The target is a bacterial response regulatory domain-containing protein.

Target sequence: MRILIVDDIFTNRYLLVELLKTLGHDYAQVENGREAIEALEKENFDLVLMDIEMPVMNGIETVHYIRNNFPAPANRIPIVALTAHNPELFFEDFRDSGFDKLLTKPYNLEKLSTIIDDLIPENKGS

Starting nanobody, numbered sequentially along the chain: QVQLVESGGGLVQAGGSLRLSCAASGSISSLNIGGWYRQAPGKERELVAAIATDGLTDYADSVKGRFTISRDNAKNTVYLQMNSLKPEDTAVYYCNFYDVLIVMYYGVNGDYWGKGTPVTVSS

Backbone model:
């Protein structure tokens, strides 16, 4: 798969890159929501890993923009929320957030592999 | 188990230079990313510069062109050359190493922090 990483923190992006390489996926990385939108306009991705708390344009603003402004089917791209260990920062109901799944820090191979398998129909068995 | 030894801070006039050094020692599997963060009074800790073992670097916008990060992988040491210093650079500078492998395979905190070294830039 080709996966877009959106996170403003160098160490977070570095870790995600190493995880995706180990799982055998291709990737691009950007540092904020505006750059994520530009990347999604320029090429196709299968999945977005999106940090919630970013400067310039945060992850929540970015997901709302994608869902409301992109044409189908691009507006339905799977988006995983990346978050710190502080669940009180979430919306009251995650299903209204526009994100498809949530991945809590710290990430590891097992957590990331499980999330990807859950989101990719061909891995779910049918 | 991992020990960080920082050096090179102090008091300097605006326009001057300092070189920070941080050596990591102890029982470690990997120190993939080394770097420097800083914290001024009343402000949050912020990244200054980071460098990975493969040479990939990141800099805060406020220091680009003035600061240079480098590392010696054989010595597990990172260096921060700070040129054209401004009073706004006054802060406590913290060395950081990040062990990517322990995070990837065990899902635990991979950060190691120094105790901090004060840098004061007088006008």
């Amino acid at each position: 798969m080709r996966i877009l990483i959106v996170d403003d923190i160098f160490t977070n992006r570095y870790l995600l890159v190493e995880l995706l390489k180990t799982l055998g996926h291709d990737y691009a990385q950007v540092e904020n929501g505006r750059e994520a939108i530009e990347a999604l306009e320029k090429e196709n991705f299968d999945l977005v890993l999106m940090d919630i708390e970013m400067p310039v344009m945060n992850g929540i603003e970015t997901v709302h923009y994608i869902r409301n402004n992109f044409p189908a089917p691009a507006n339905r791209i799977p988006i995983v929320a990346l978050t710190a260990h502080n669940p009180e920062l979430f919306f009251e109901d995650f299903r209204d957030s526009g994100f498809d799944k949530l991945l809590t820090k710290p990430y590891n191979l097992e957590k990331l592999s499980t999330i990807i398998d859950d989101l990719i129909p061909e891995n779910k068995g049918s | 188990q991992v020990q960080l030894v920082e050096s090179g801070g102090g008091l300097v006039q605006a326009g001057g230079s300092l070189r920070l050094s941080c050596a990591a020692s102890g029982s470690i599997s990997s120190l993939n990313i080394g770097g420097w963060y800083r914290q001024a009074p009343g402000k949050e800790r912020e990244l200054v510069a980071a460098i990975a073992t493969d040479g990939l670097t990141d800099y805060a916008d406020s220091v680009k062109g003035r600061f240079t990060i480098s590392r010696d992988n054989a010595k597990n040491t990172v260096y921060l050359q700070m040129n054209s210093l401004k009073p706004e650079d006054t802060a406590v500078y913290y060395c950081n190493f990040y062990d990517v492998l322990i995070v990837m395979y065990y899902g635990v905190n991979g950060d190691y922090w120094g105790k901090g070294t004060p840098v004061t830039v007088s006008s």

All structures and outcomes described here are computed rather than measured, each effect coming from a comparison of predicted interfaces.

## Round 1: positions 50 and 58

Substituting Ala50 to Arg and Asp58 to Pro, both in the binder's CDR2, improves predicted binding. Both positions still pack against the target's helical Phe10, and Arg50 adds a hydrogen bond to Thr11. Proline plausibly suits an aromatic neighbour better than a charged aspartate does, although the two effects cannot be separated. Elsewhere, binder Leu31 gains contact with target Tyr14 and Glu18, and binder Asp54 hydrogen-bonds to Tyr14, while binder Met104 leaves Thr22. This design becomes the template.

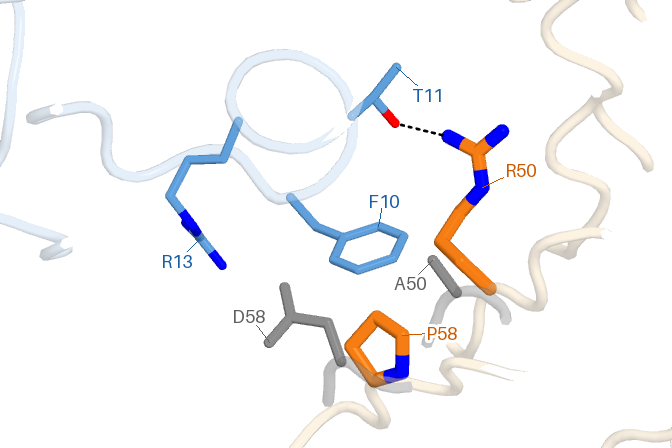
Ala50 to Arg and Asp58 to Pro beside target Phe10, Thr11 and Arg13, with old side chains gray, new ones orange and target residues blue. Only one of the repeated predictions is pictured each time, with dashes for its possible hydrogen bonds; the text goes by what most predictions agree on, which may be fewer bonds.

## Round 2: positions 31, 58 and 109

With Leu31 to Ile in CDR1, Pro58 to Asp, and Asn109 to Asp in CDR3, computed binding falls sharply. Position 31 loses target Tyr14 and Glu18, and position 58 loses Phe10; binder residue 109 has no stable contact in either form. The hydrogen bonds from Arg50 and Asp54 also disappear, suggesting that the binder shifts on the helix.

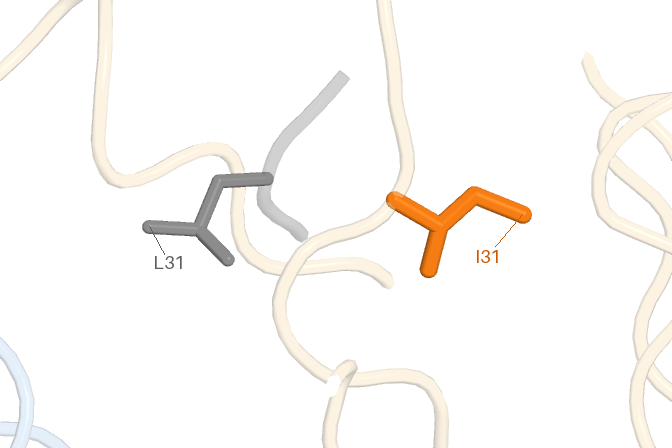
Leu31 to Ile, with the old binder laid onto the new pose and no target residue close enough to draw.

## Round 3: positions 31, 56 and 58

Combining Leu31 to Ile, Leu56 to Ile in CDR2, and Pro58 to Asp gives a much poorer predicted binder. Leu56 lies against target Phe10 and Tyr14 in the template, but none of the three new residues holds a contact. The same two hydrogen bonds are lost, and new packing between binder Asn32 and Tyr14 apparently fails to compensate.

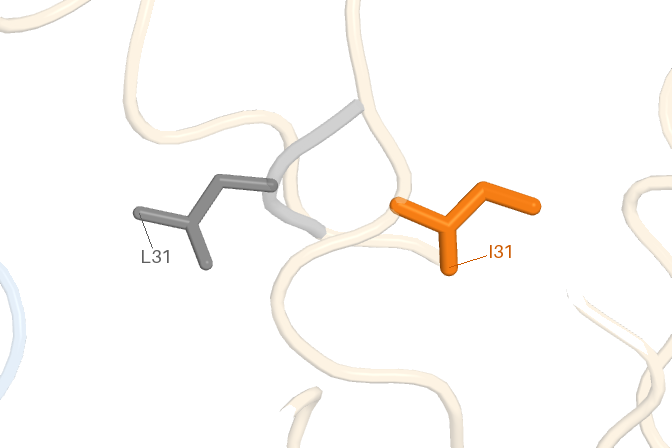
Leu31 to Ile, shown by overlaying the old binder on the new pose, with no target residue in range.

## Round 4: positions 56, 58 and 106

Leu56 to Ile, Pro58 to Asp, and Tyr106 to Gln in CDR3 are together strongly disfavored by the calculation. Two of these alter residues that cover target Phe10, whereas Tyr106 only grazes the target's loop residue Asn108. The variant cannot be placed reliably, so contacts cannot explain the loss.

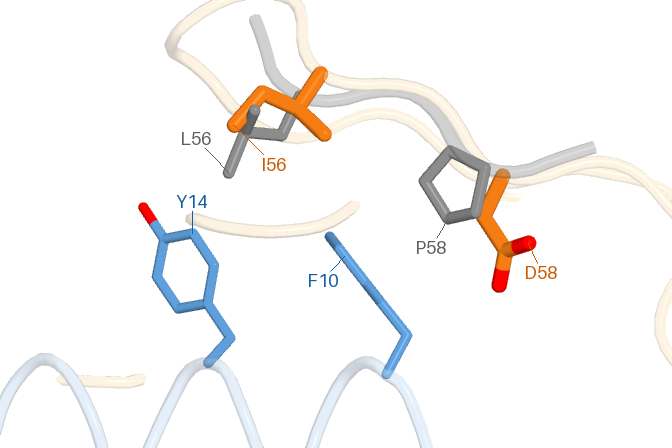
Leu56 to Ile and Pro58 to Asp beside target Phe10 and Tyr14.

## Round 5: positions 31 and 56

The pair Leu31 to Ile and Leu56 to Ile is predicted to bind far worse. Neither isoleucine keeps its contacts with the target helix. Arg50 loses its bond to Thr11, and binder Thr53 replaces Asp54 as the hydrogen-bond partner of Tyr14. Isoleucine branches closer to the backbone than leucine, and this template may accommodate the change in shape poorly.

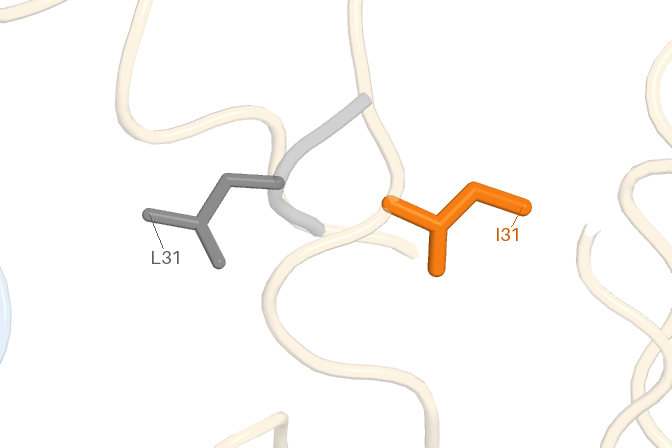
Leu31 to Ile, with the old binder superposed on the new pose and no target residue near enough to show.

## Round 6: positions 33, 58 and 100

Predicted binding is greatly reduced by Ile33 to Tyr in CDR1, Pro58 to Ala, and Val100 to Asn in CDR3. In the template, Ile33 packs against target Phe10, Thr11 and Tyr14, Pro58 against Phe10, and Val100 against Tyr14 and Glu18. No dependable pose emerges for the variant. Tyrosine may be too bulky and asparagine too polar for this surface, but neither is tested alone.

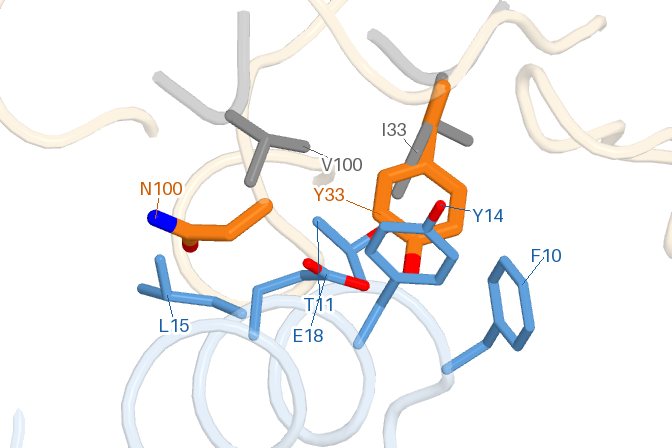
Ile33 to Tyr and Val100 to Asn, laid onto the earlier pose beside target Phe10, Thr11, Tyr14, Leu15 and Glu18.

## Round 7: positions 52 and 58

Ala52 to Phe in CDR2, together with Pro58 to Asp, lowers computed binding substantially. The small Ala52 sits against target Tyr14, where a phenyl ring may not fit. With the variant's placement uncertain, crowding remains a conjecture.

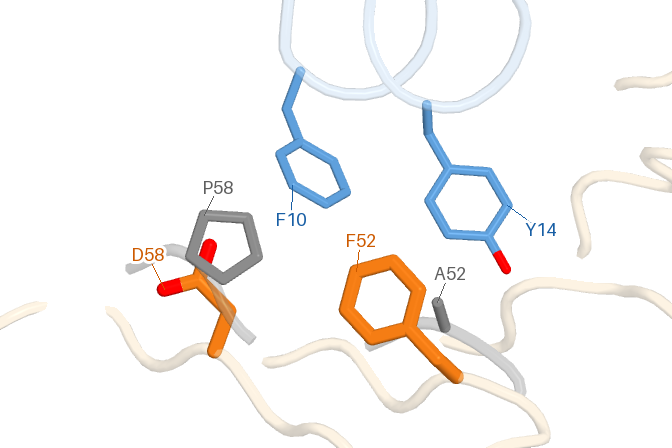
Ala52 to Phe and Pro58 to Asp near target Phe10 and Tyr14.

## Round 8: positions 31 and 106

Leu31 to Ile with Tyr106 to Gln yields a far poorer predicted binder. Ile31 loses target Tyr14 and Glu18, and the slight contact of position 106 with Asn108 disappears. As in round 5, Arg50 lets go of Thr11 and Thr53 displaces Asp54 at Tyr14. The template's CDR2 arrangement thus seems easily disturbed, even from other loops.

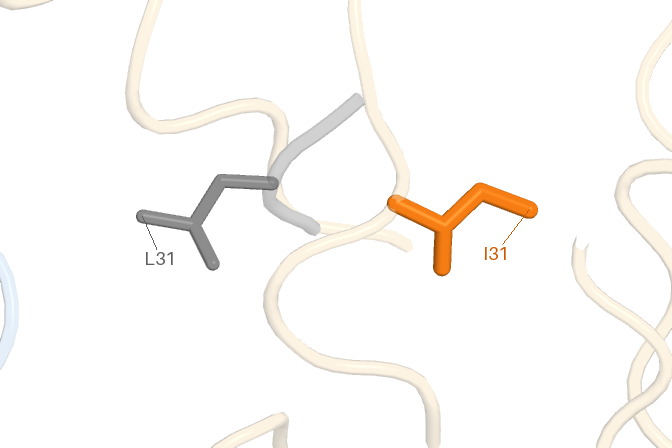
Leu31 to Ile, with the old binder overlaid on the new pose and no target residue within drawing distance.

## Round 9: positions 50, 56 and 106

Arg50 to Ala, Leu56 to Ile and Tyr106 to Gln together improve predicted binding. Ala50 gives up both target Phe10 and the hydrogen bond to Thr11. Ile56 retains the leucine's packing on Phe10 and Tyr14, and Gln106 still only brushes Asn108.

The contacts do not explain the gain, but they show that the arginine's bond is dispensable. Ile56 and Gln106 previously appeared only in large losses with Arg50 present, so a small residue at 50 may let CDR2 settle more easily. This design becomes the template.

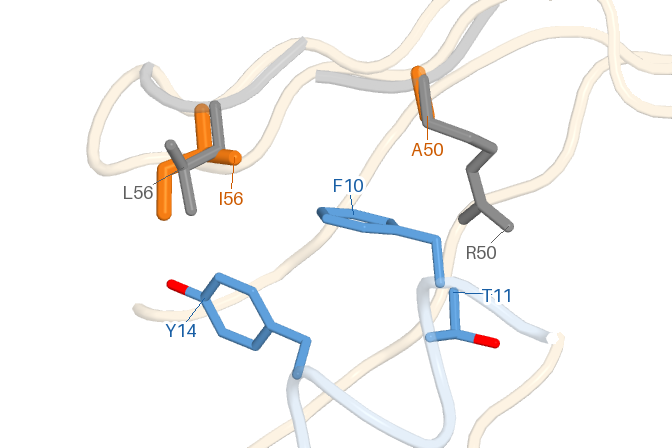
Leu56 to Ile and Arg50 to Ala beside target Phe10, Thr11 and Tyr14.

## Round 10: positions 31 and 58

Predicted binding is essentially unchanged by Leu31 to Ile and Pro58 to Asp. Ile31 only skims target Tyr14 and Glu18, Asp58 stays against Phe10, and binder Met104 loses Leu15. Both substitutions featured in large losses from the Arg50 template, so their cost appears to depend on the surrounding residues. The template is retained.

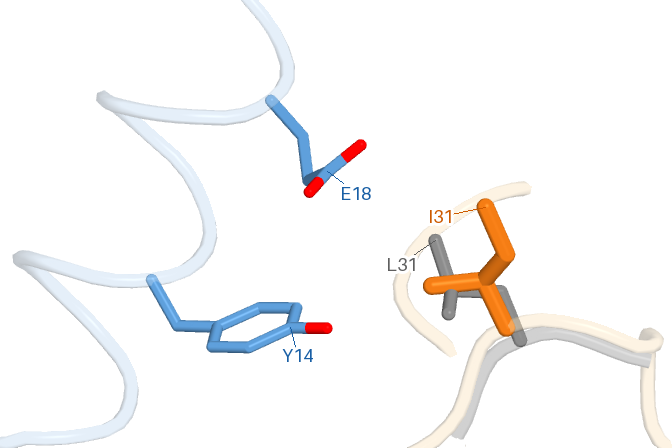
Leu31 to Ile beside target Tyr14 and Glu18.

## Round 11: positions 29 and 58

Computed binding goes down with Ser29 to Gly in CDR1 and Pro58 to Asp. Position 29 has no lasting target contact in either form, and Asp58 still meets Phe10. However, Leu31 loses Tyr14 and Glu18, which may outweigh both new packing of Val100 on target Leu15 and the separation of the like-charged binder Asp54 and target Glu18.

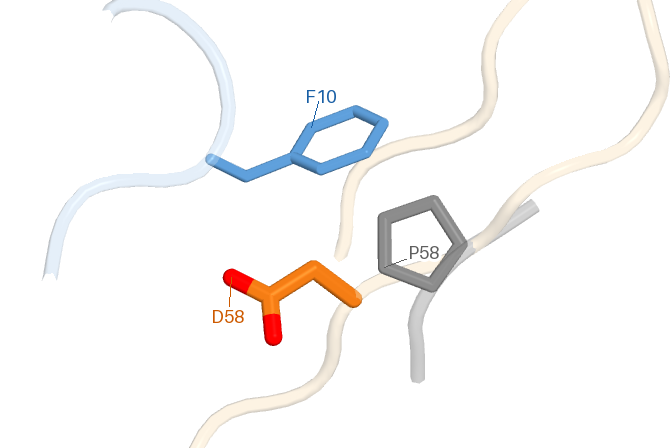
Pro58 to Asp beside target Phe10.

## Round 12: positions 58 and 109

Pro58 to Asp with Asn109 to Asp is predicted to bind worse. Asp58 keeps target Phe10 and binder residue 109 remains out of contact, yet Leu31 again leaves the helix and Asp54 loses its bond to Tyr14. Added packing of Met104 on target Thr22 and Leu109 does not appear to make up for this.

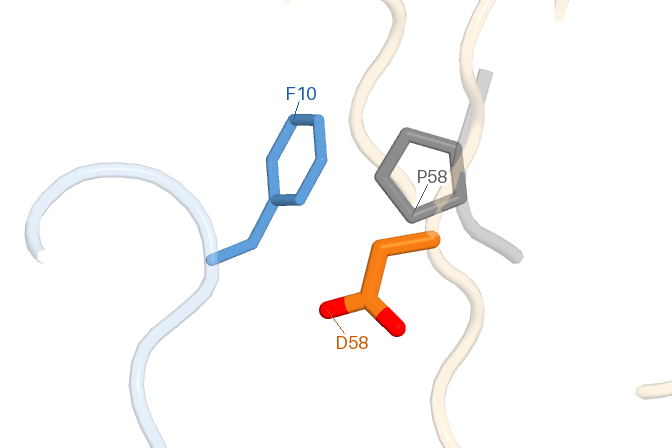
Pro58 to Asp next to target Phe10.

## Round 13: positions 31, 58 and 102

Leu31 to Ile, Pro58 to Asp, and Ile102 to Arg in CDR3 leave computed binding about level. The contact changes repeat those of round 10, from which this variant differs only by Arg102. Neither residue at 102 engages the target steadily, which probably explains why the charge is tolerated. The template stands.

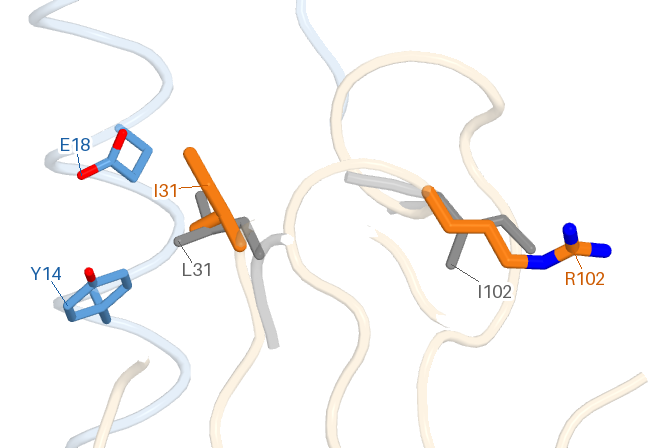
Leu31 to Ile and Ile102 to Arg, with target Tyr14 and Glu18.

## Round 14: positions 29, 58 and 109

The calculation disfavors the combination of Ser29 to Gly, Pro58 to Asp and Asn109 to Asp. As in round 11, Asp58 stays on target Phe10 while Leu31 loses Tyr14 and Glu18. Adding Asp109, which makes no stable contact, has no evident further effect.

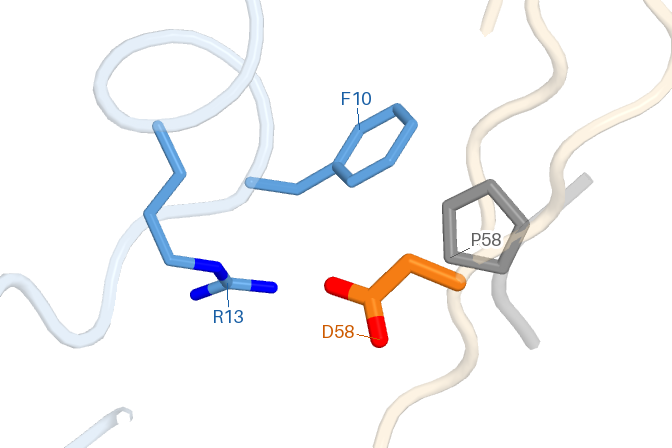
Pro58 to Asp near target Phe10 and Arg13.

## Round 15: positions 58 and 102

Predicted binding is reduced by Pro58 to Asp with Ile102 to Arg. Asp58 remains on target Phe10 and Arg102 finds no partner, but the Leu31 packing and the Asp54 hydrogen bond are lost. Round 13 differs only in carrying Ile31 and holds level, so isoleucine appears to offset the loss. On this template, Leu31 leaves the helix whenever it accompanies Asp58, suggesting that Pro58 helps position the binder.

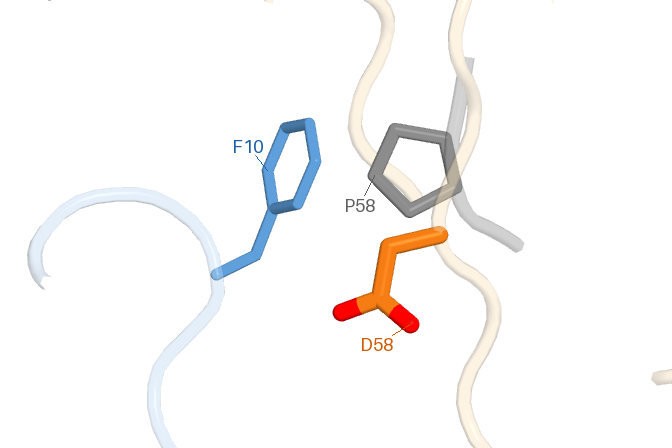
Pro58 to Asp alongside target Phe10.

## The resulting design

The best design is the template from round 9. It has a confidently modelled interface and is predicted to bind better than the starting nanobody, from which it differs by Leu56 to Ile, Asp58 to Pro and Tyr106 to Gln.

Final sequence: QVQLVESGGGLVQAGGSLRLSCAASGSISSLNIGGWYRQAPGKERELVAAIATDGITPYADSVKGRFTISRDNAKNTVYLQMNSLKPEDTAVYYCNFYDVLIVMYQGVNGDYWGKGTPVTVSS

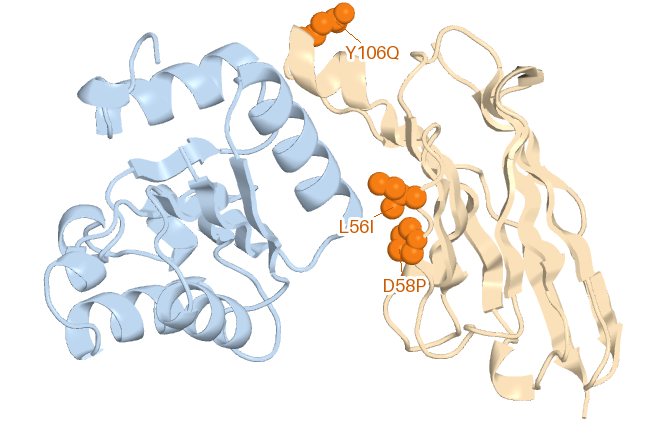
The whole final complex, with the target pale blue, the binder pale orange and side chains that differ from the start as orange spheres.

The predictions favor mostly compact, nonpolar side chains around the target's Phe10 and Tyr14. Binder Ile33 and Ile56 span both rings, Pro58 covers Phe10, and Leu31, Ala52 and Val100 surround Tyr14, to which Asp54 supplies a hydrogen bond. Further along, Tyr98 meets target Thr11, Val103 meets Leu15, and Met104 lies across Leu15, Glu18 and Leu19. Target Leu109 forms a backbone hydrogen bond with Met104 and packs against Tyr105. These last four binder positions are never varied, so their preferences remain untested.

The calculations also favor the design with alanine at 50 over those with arginine, and proline at 58 when leucine occupies 31. Aromatic bulk at 33 or 52 and a polar residue at 100 are best avoided, although each is tested only in combination. New charges at binder positions 102 and 109, which make no steady target contact, bring no predicted benefit.